User: A phenylalanine sits at one end of a largely nonpolar, helical patch on this domain of carbamoyl-phosphate synthase (glutamine-hydrolyzing) from Eubacteriales. What makes a 65-residue minibinder suit that site?

The target is: MGIAKTFPDALYKGIIATGIKLPKKGGAILMTVRDTDKPELIQLAEEFEKLGFELYATGKTANMLNNQGIATNAVKKIGEGEPNLLDLIESGKISLIINTPTKGRKPERDGFKIRRKAVEMSIPCLTSLDTARAVLECIKLGKNEKDLGVLDLSVFNN

The starting binder is: DENLSDERIEELAREFIKIFNRYKKDGGKPSRRKIRREMKEVAKRFGKYGKIFFNLFEDFMPYVQ

Advisor: That phenylalanine is target F7, and the binder covers the patch mainly with its first and third helices. Every structure and binding effect described here is computed, not measured. Each mutant is compared with the reference, the best design so far.

User: Take L56R+D59L. In the third helix, binder L56 rests on target L11, I15 and T131, while binder D59 touches target L126 and hydrogen-bonds to T127.

Advisor: Predicted binding is reduced, and the mutant has no reliable placement on the target. Putting a charge among nonpolar side chains and removing a hydrogen-bond acceptor could both be costly, but the pair does not separate them.

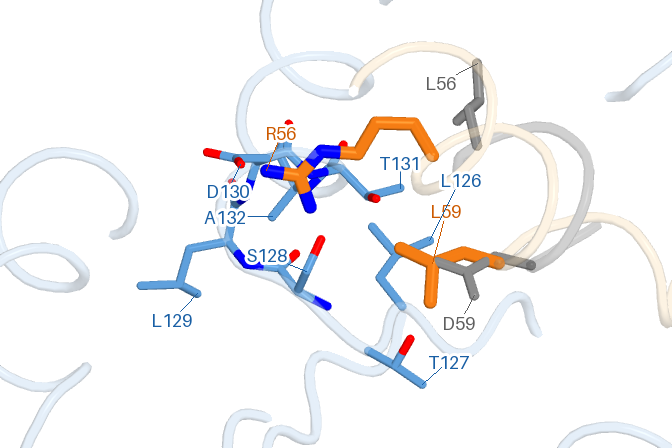
L56R+D59L near target L126, T127 and T131, with old side chains gray, new ones orange and target residues blue. Throughout, dashed lines are the polar contacts of just the one model drawn; the discussion ignores those that don't recur across predictions.

User: What about L56K alone, replacing that same leucine against target L11, I15 and T131?

Advisor: Computed binding goes down, again without a trustworthy pose. Here position 56 is isolated, and the likely problem is that lysine's charge must give up water for a greasy surface that offers little in return.

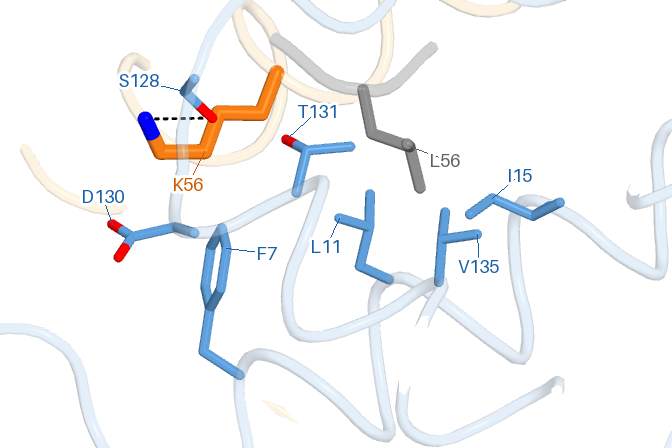
L56K beside target L11, I15 and T131.

User: How does E10T+Y49K fare? Binder E10, in the first helix, forms a salt bridge with target K13. Binder Y49, in the third, lies against target I3, A4 and F7 and hydrogen-bonds to the A4 backbone.

Advisor: Predicted affinity is much higher, and this becomes the reference. Binder T10 now touches target M1 and I3 and takes over hydrogen bonding to the A4 backbone, while binder K49 touches only target F7. The smaller threonine and slimmer lysine may let the target's N-terminal segment settle against the first helix, though neither edit can claim the credit alone.

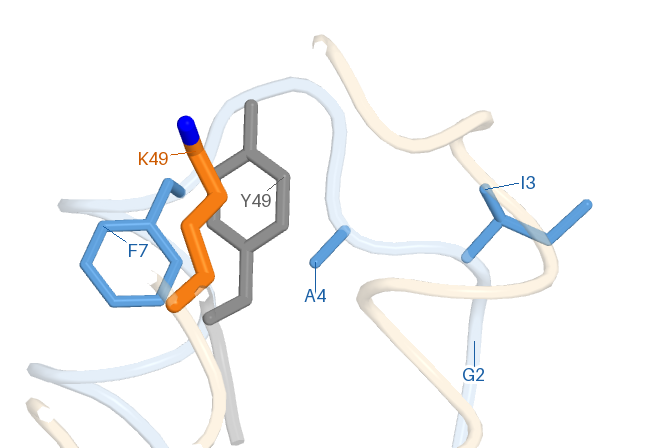
Y49K with target I3, A4 and F7.

User: And I9L? Binder I9, in the first helix, contacts target T6 and F7.

Advisor: This edit is predicted to stabilize the complex, so it is carried forward. Leucine keeps those contacts and also reaches target A10. It branches farther from the backbone than isoleucine and favors helices more, either of which may improve the fit.

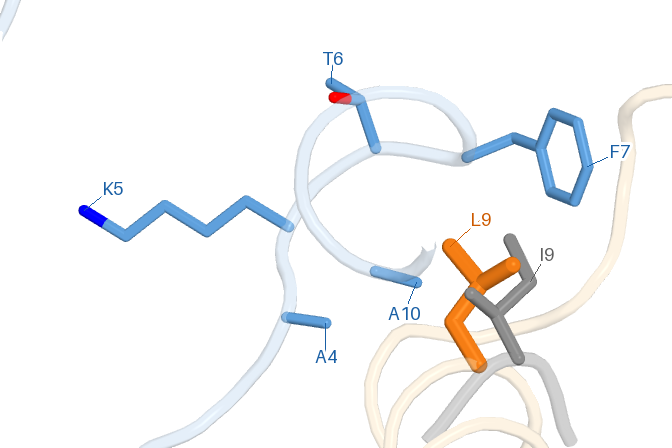
I9L next to target T6, F7 and A10.

User: R14D reverses a charge on the same helix. In the reference, binder R14 leans on target M1 and hydrogen-bonds to its backbone.

Advisor: Predicted binding is essentially unchanged, and the reference stays. The aspartate gives up target M1 for a salt bridge with target K13, plausibly an even trade.

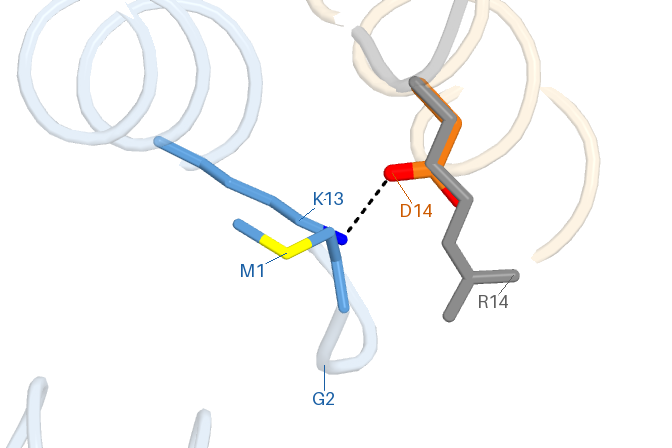
R14D with target M1, G2 and K13.

User: Consider K48R+L56F+V64P. Binder K48, in the third helix, grazes target D130, binder L56 sits on target L11, I15 and T131, and binder V64, in the tail, makes no lasting contact.

Advisor: Predicted affinity is lower, so the edits are dropped. Binder R48 forms a salt bridge with target D130, binder F56 extends to target I20, L22 and V135, and the proline stays clear. However, binder D59 loses part of its hold on target T127. That loss or a stiffened tail might outweigh the gains, but no single edit can be blamed.

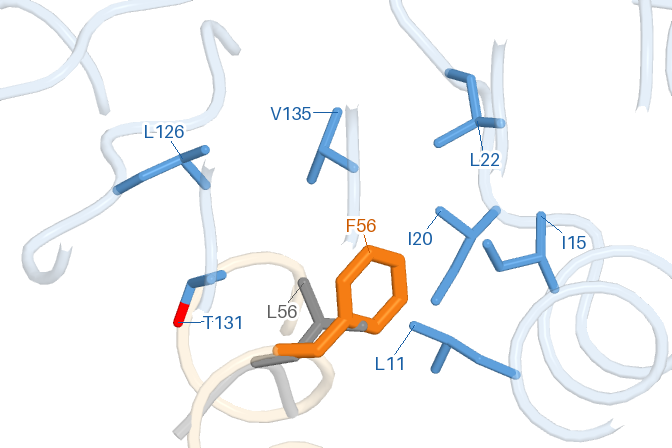
L56F among target L11, I15, I20, L22 and V135.

User: D59E adds just a methylene. Binder D59 hydrogen-bonds to both the side chain and backbone of target T127.

Advisor: Computed binding goes down sharply. Glutamate leaves target T127 for P124, C125 and L126, bonding to the C125 backbone. Across the interface, binder I17 and N21 lose touch with target T18. The longer side chain probably cannot reproduce aspartate's geometry and shifts the binder.

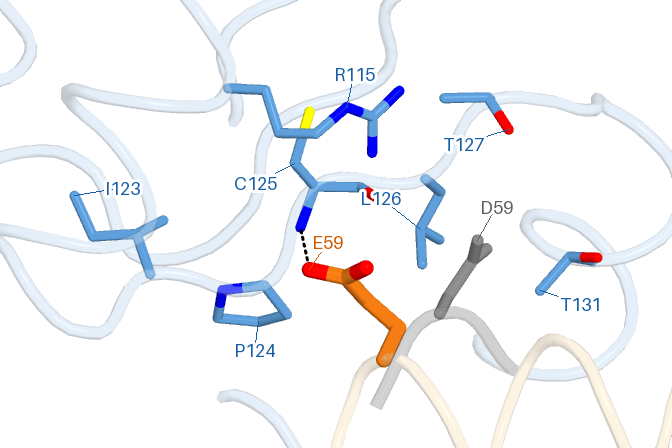
D59E along target P124, C125, L126 and T127.

User: What happens with L9Y+I17L? Binder L9 touches target T6, F7 and A10, and binder I17, farther along the first helix, covers target G14, A17 and T18.

Advisor: The pair is predicted to destabilize the complex severely. Binder Y9 adds target K5, but binder L17 exchanges target G14 and T18 for F156, and binder A13 and R14 let go of target M1. Tyrosine's bulk, leucine's different branching, or both may unseat the helix.

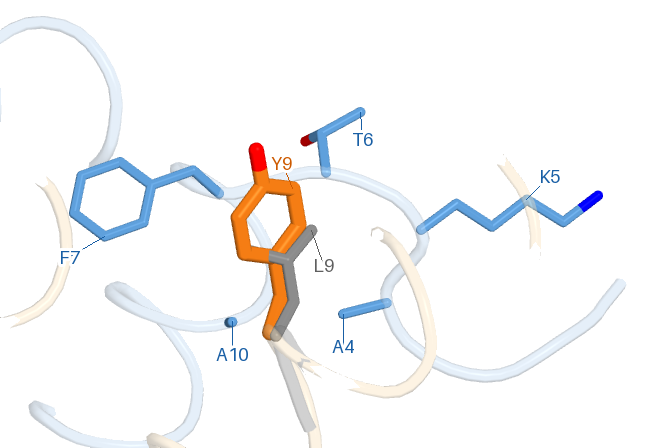
L9Y beside target K5, T6, F7 and A10.

User: Now F53M+M61L. Binder F53, in the third helix, presses on target F7, A10 and L11. Binder M61, just past that helix, has no consistent partner.

Advisor: Predicted binding is reduced. Binder M53 keeps target A10 and L11 but misses F7, binder L56 slips off target L11, and binder L61 makes no lasting contact. Losing the packing between aromatic rings is the likeliest cause, although that edit is not isolated.

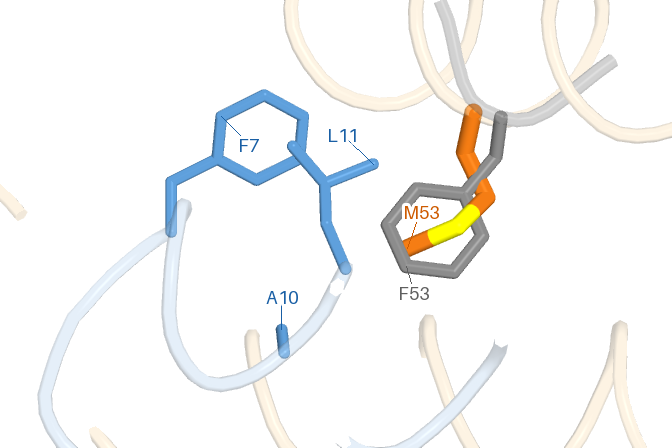
F53M facing target F7, A10 and L11.

User: What does K24Y do? Binder K24, late in the first helix, hydrogen-bonds to the backbone of target T18.

Advisor: Predicted affinity is far lower. Tyrosine finds no stable partner, binder I17 and N21 separate from target T18, and binder N21 loses its bond to the target A17 backbone. Lysine probably caps the end of the target helix, where exposed carbonyls welcome a positive donor, and so secures the neighboring contacts.

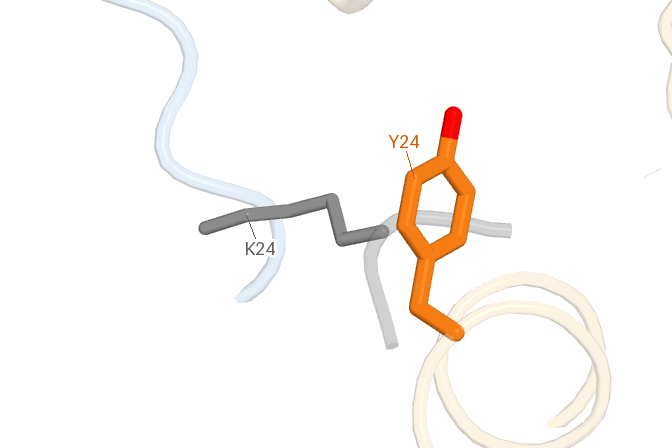
The old and new binder side chains of K24Y.

User: How about N21Q+Y63H? Binder N21 touches target T18 and bonds to the A17 backbone. Binder Y63, in the tail, lies on target A118, V119 and S122 through P124, bonding to the I123 and C125 backbones.

Advisor: Computed binding goes down by a wide margin. Binder Q21 keeps its hydrogen bond but loses target T18. Binder H63 stays on target S122 through P124 but loses A118, V119 and the C125 bond. Histidine's smaller ring and glutamine's extra length may both loosen the fit.

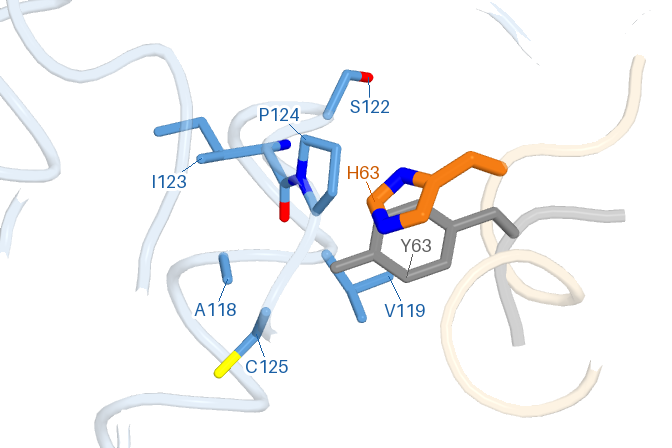
Y63H near target A118, V119, I123 and C125.

User: K48Q+K49E removes positive charge from the third helix. Binder K48 only brushes target D130, and binder K49 rests on target F7.

Advisor: Predicted binding is about the same, so the reference stands. Binder Q48 touches target I3 and hydrogen-bonds to D130. Binder E49 touches target I3 and F7 and bonds to the A4 backbone, which binder T10 releases. Since binder L9 also loses target A10, gains and losses may cancel.

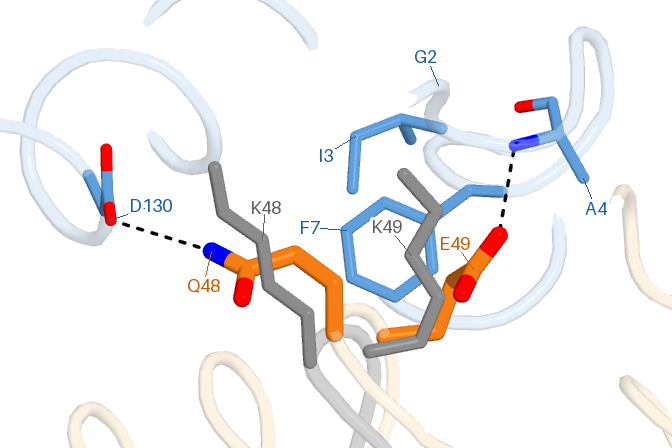
K48Q+K49E with target I3, A4, F7 and D130.

User: What of K48R+F60Q+M61L? Binder K48 is still barely at target D130, binder F60 ends the third helix against target I20, P124 and L126, and binder M61 has no regular contact.

Advisor: Predicted binding is improved, making this the reference. Binder R48 forms a salt bridge with target D130, binder Q60 keeps target I20 and hydrogen-bonds to the C125 backbone, and binder L61 skims target V119. Binder L56 gains target V135, while binder D59 retains only its side-chain bond to target T127. Glutamine may suit the loop's exposed backbone better than a ring does. K48R and M61L each also occur in a mutant with lower predicted affinity, so F60Q is a tempting explanation, but it is never tried alone.

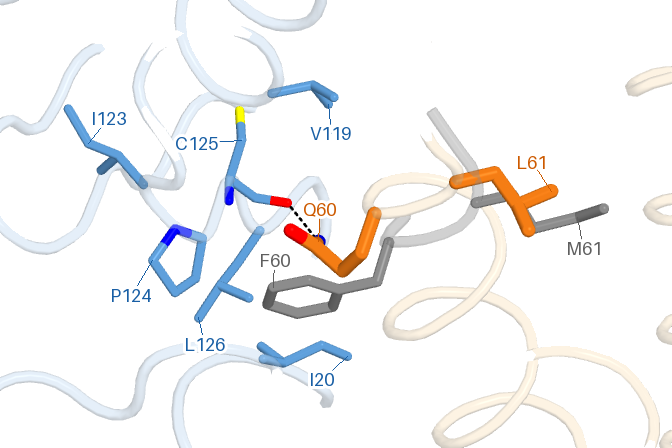
F60Q+M61L near target I20, V119, P124 and C125.

User: And D6P+F54Y? Binder D6, early in the first helix, touches target I3 and K5. Binder F54, in the third, makes no persistent contact.

Advisor: Computed binding holds roughly level, and neither edit is kept. Proline touches only target K5, and tyrosine stays off the target. A helix's first turn often accepts proline, which may explain the tolerance.

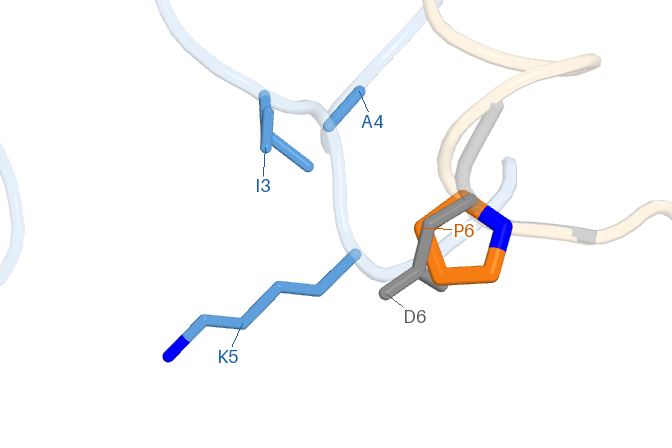
D6P beside target I3, A4 and K5.

User: Take E7K+L56F. Binder E7, in the first helix, is not engaged with the target, and binder L56 now contacts target L11, I15, T131 and V135.

Advisor: Predicted affinity hardly moves, leaving the reference in place. The lysine stays free, while binder F56 trades target L11 for I20 and L126. The pocket seems to accept a larger nonpolar group without rewarding it.

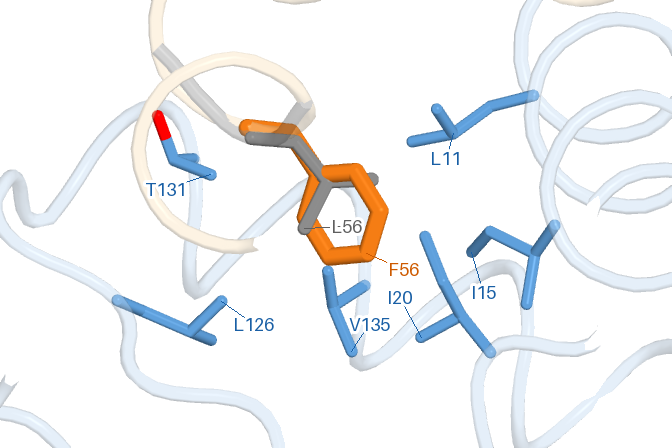
L56F with target I15, I20, L126, T131 and V135.

User: What if the pairing is E11R+L56F? Binder E11, also in the first helix, has no steady partner, and binder L56 has the same contacts.

Advisor: Again predicted binding is effectively unchanged, and the reference remains. The arginine stays off the target, and the ring settles as before. This suggests that L56F alone does not explain the predicted loss with K48R+L56F+V64P.

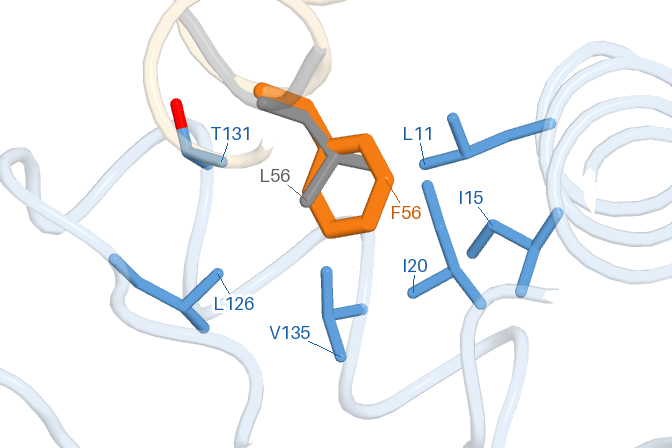
L56F surrounded by target I15, I20, L126, T131 and V135.

User: Which design comes out best, and what does this target want?

Advisor: The best carries I9L+E10T+K48R+Y49K+F60Q+M61L, with a confidently modelled interface and much higher predicted affinity than the start.

Its sequence is: DENLSDERLTELAREFIKIFNRYKKDGGKPSRRKIRREMKEVAKRFGRKGKIFFNLFEDQLPYVQ

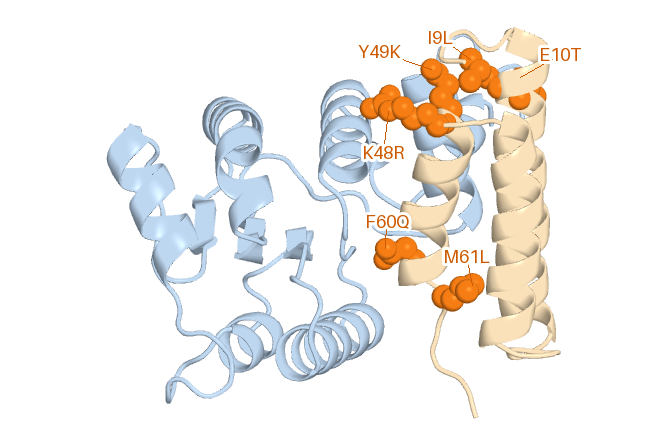
The whole final complex, with the target pale blue, the binder pale orange and side chains that differ from the start as orange spheres.

The predictions favor a nonpolar center: binder L9 and F53 around target F7 and A10, binder I17 over target G14 and T18, and leucine or phenylalanine at binder position 56 against target I15, T131 and V135.

Around it they favor polar groups of the right reach: binder K24 at the target T18 backbone and binder D59 at target T127. Support for binder T10 with K49 near the target's N-terminus, Q60 with R48 near target C125 and D130, and N21 and Y63 at the edges comes from combined edits, as does that for I17 and F53. Binder positions 6, 7, 11, 14 and 54 appear tolerant.

The predictions argue against a positive charge at binder position 56, a longer acid at 59, a ring in place of lysine at 24 and, less certainly, extra bulk at 9 or loss of the ring at 53.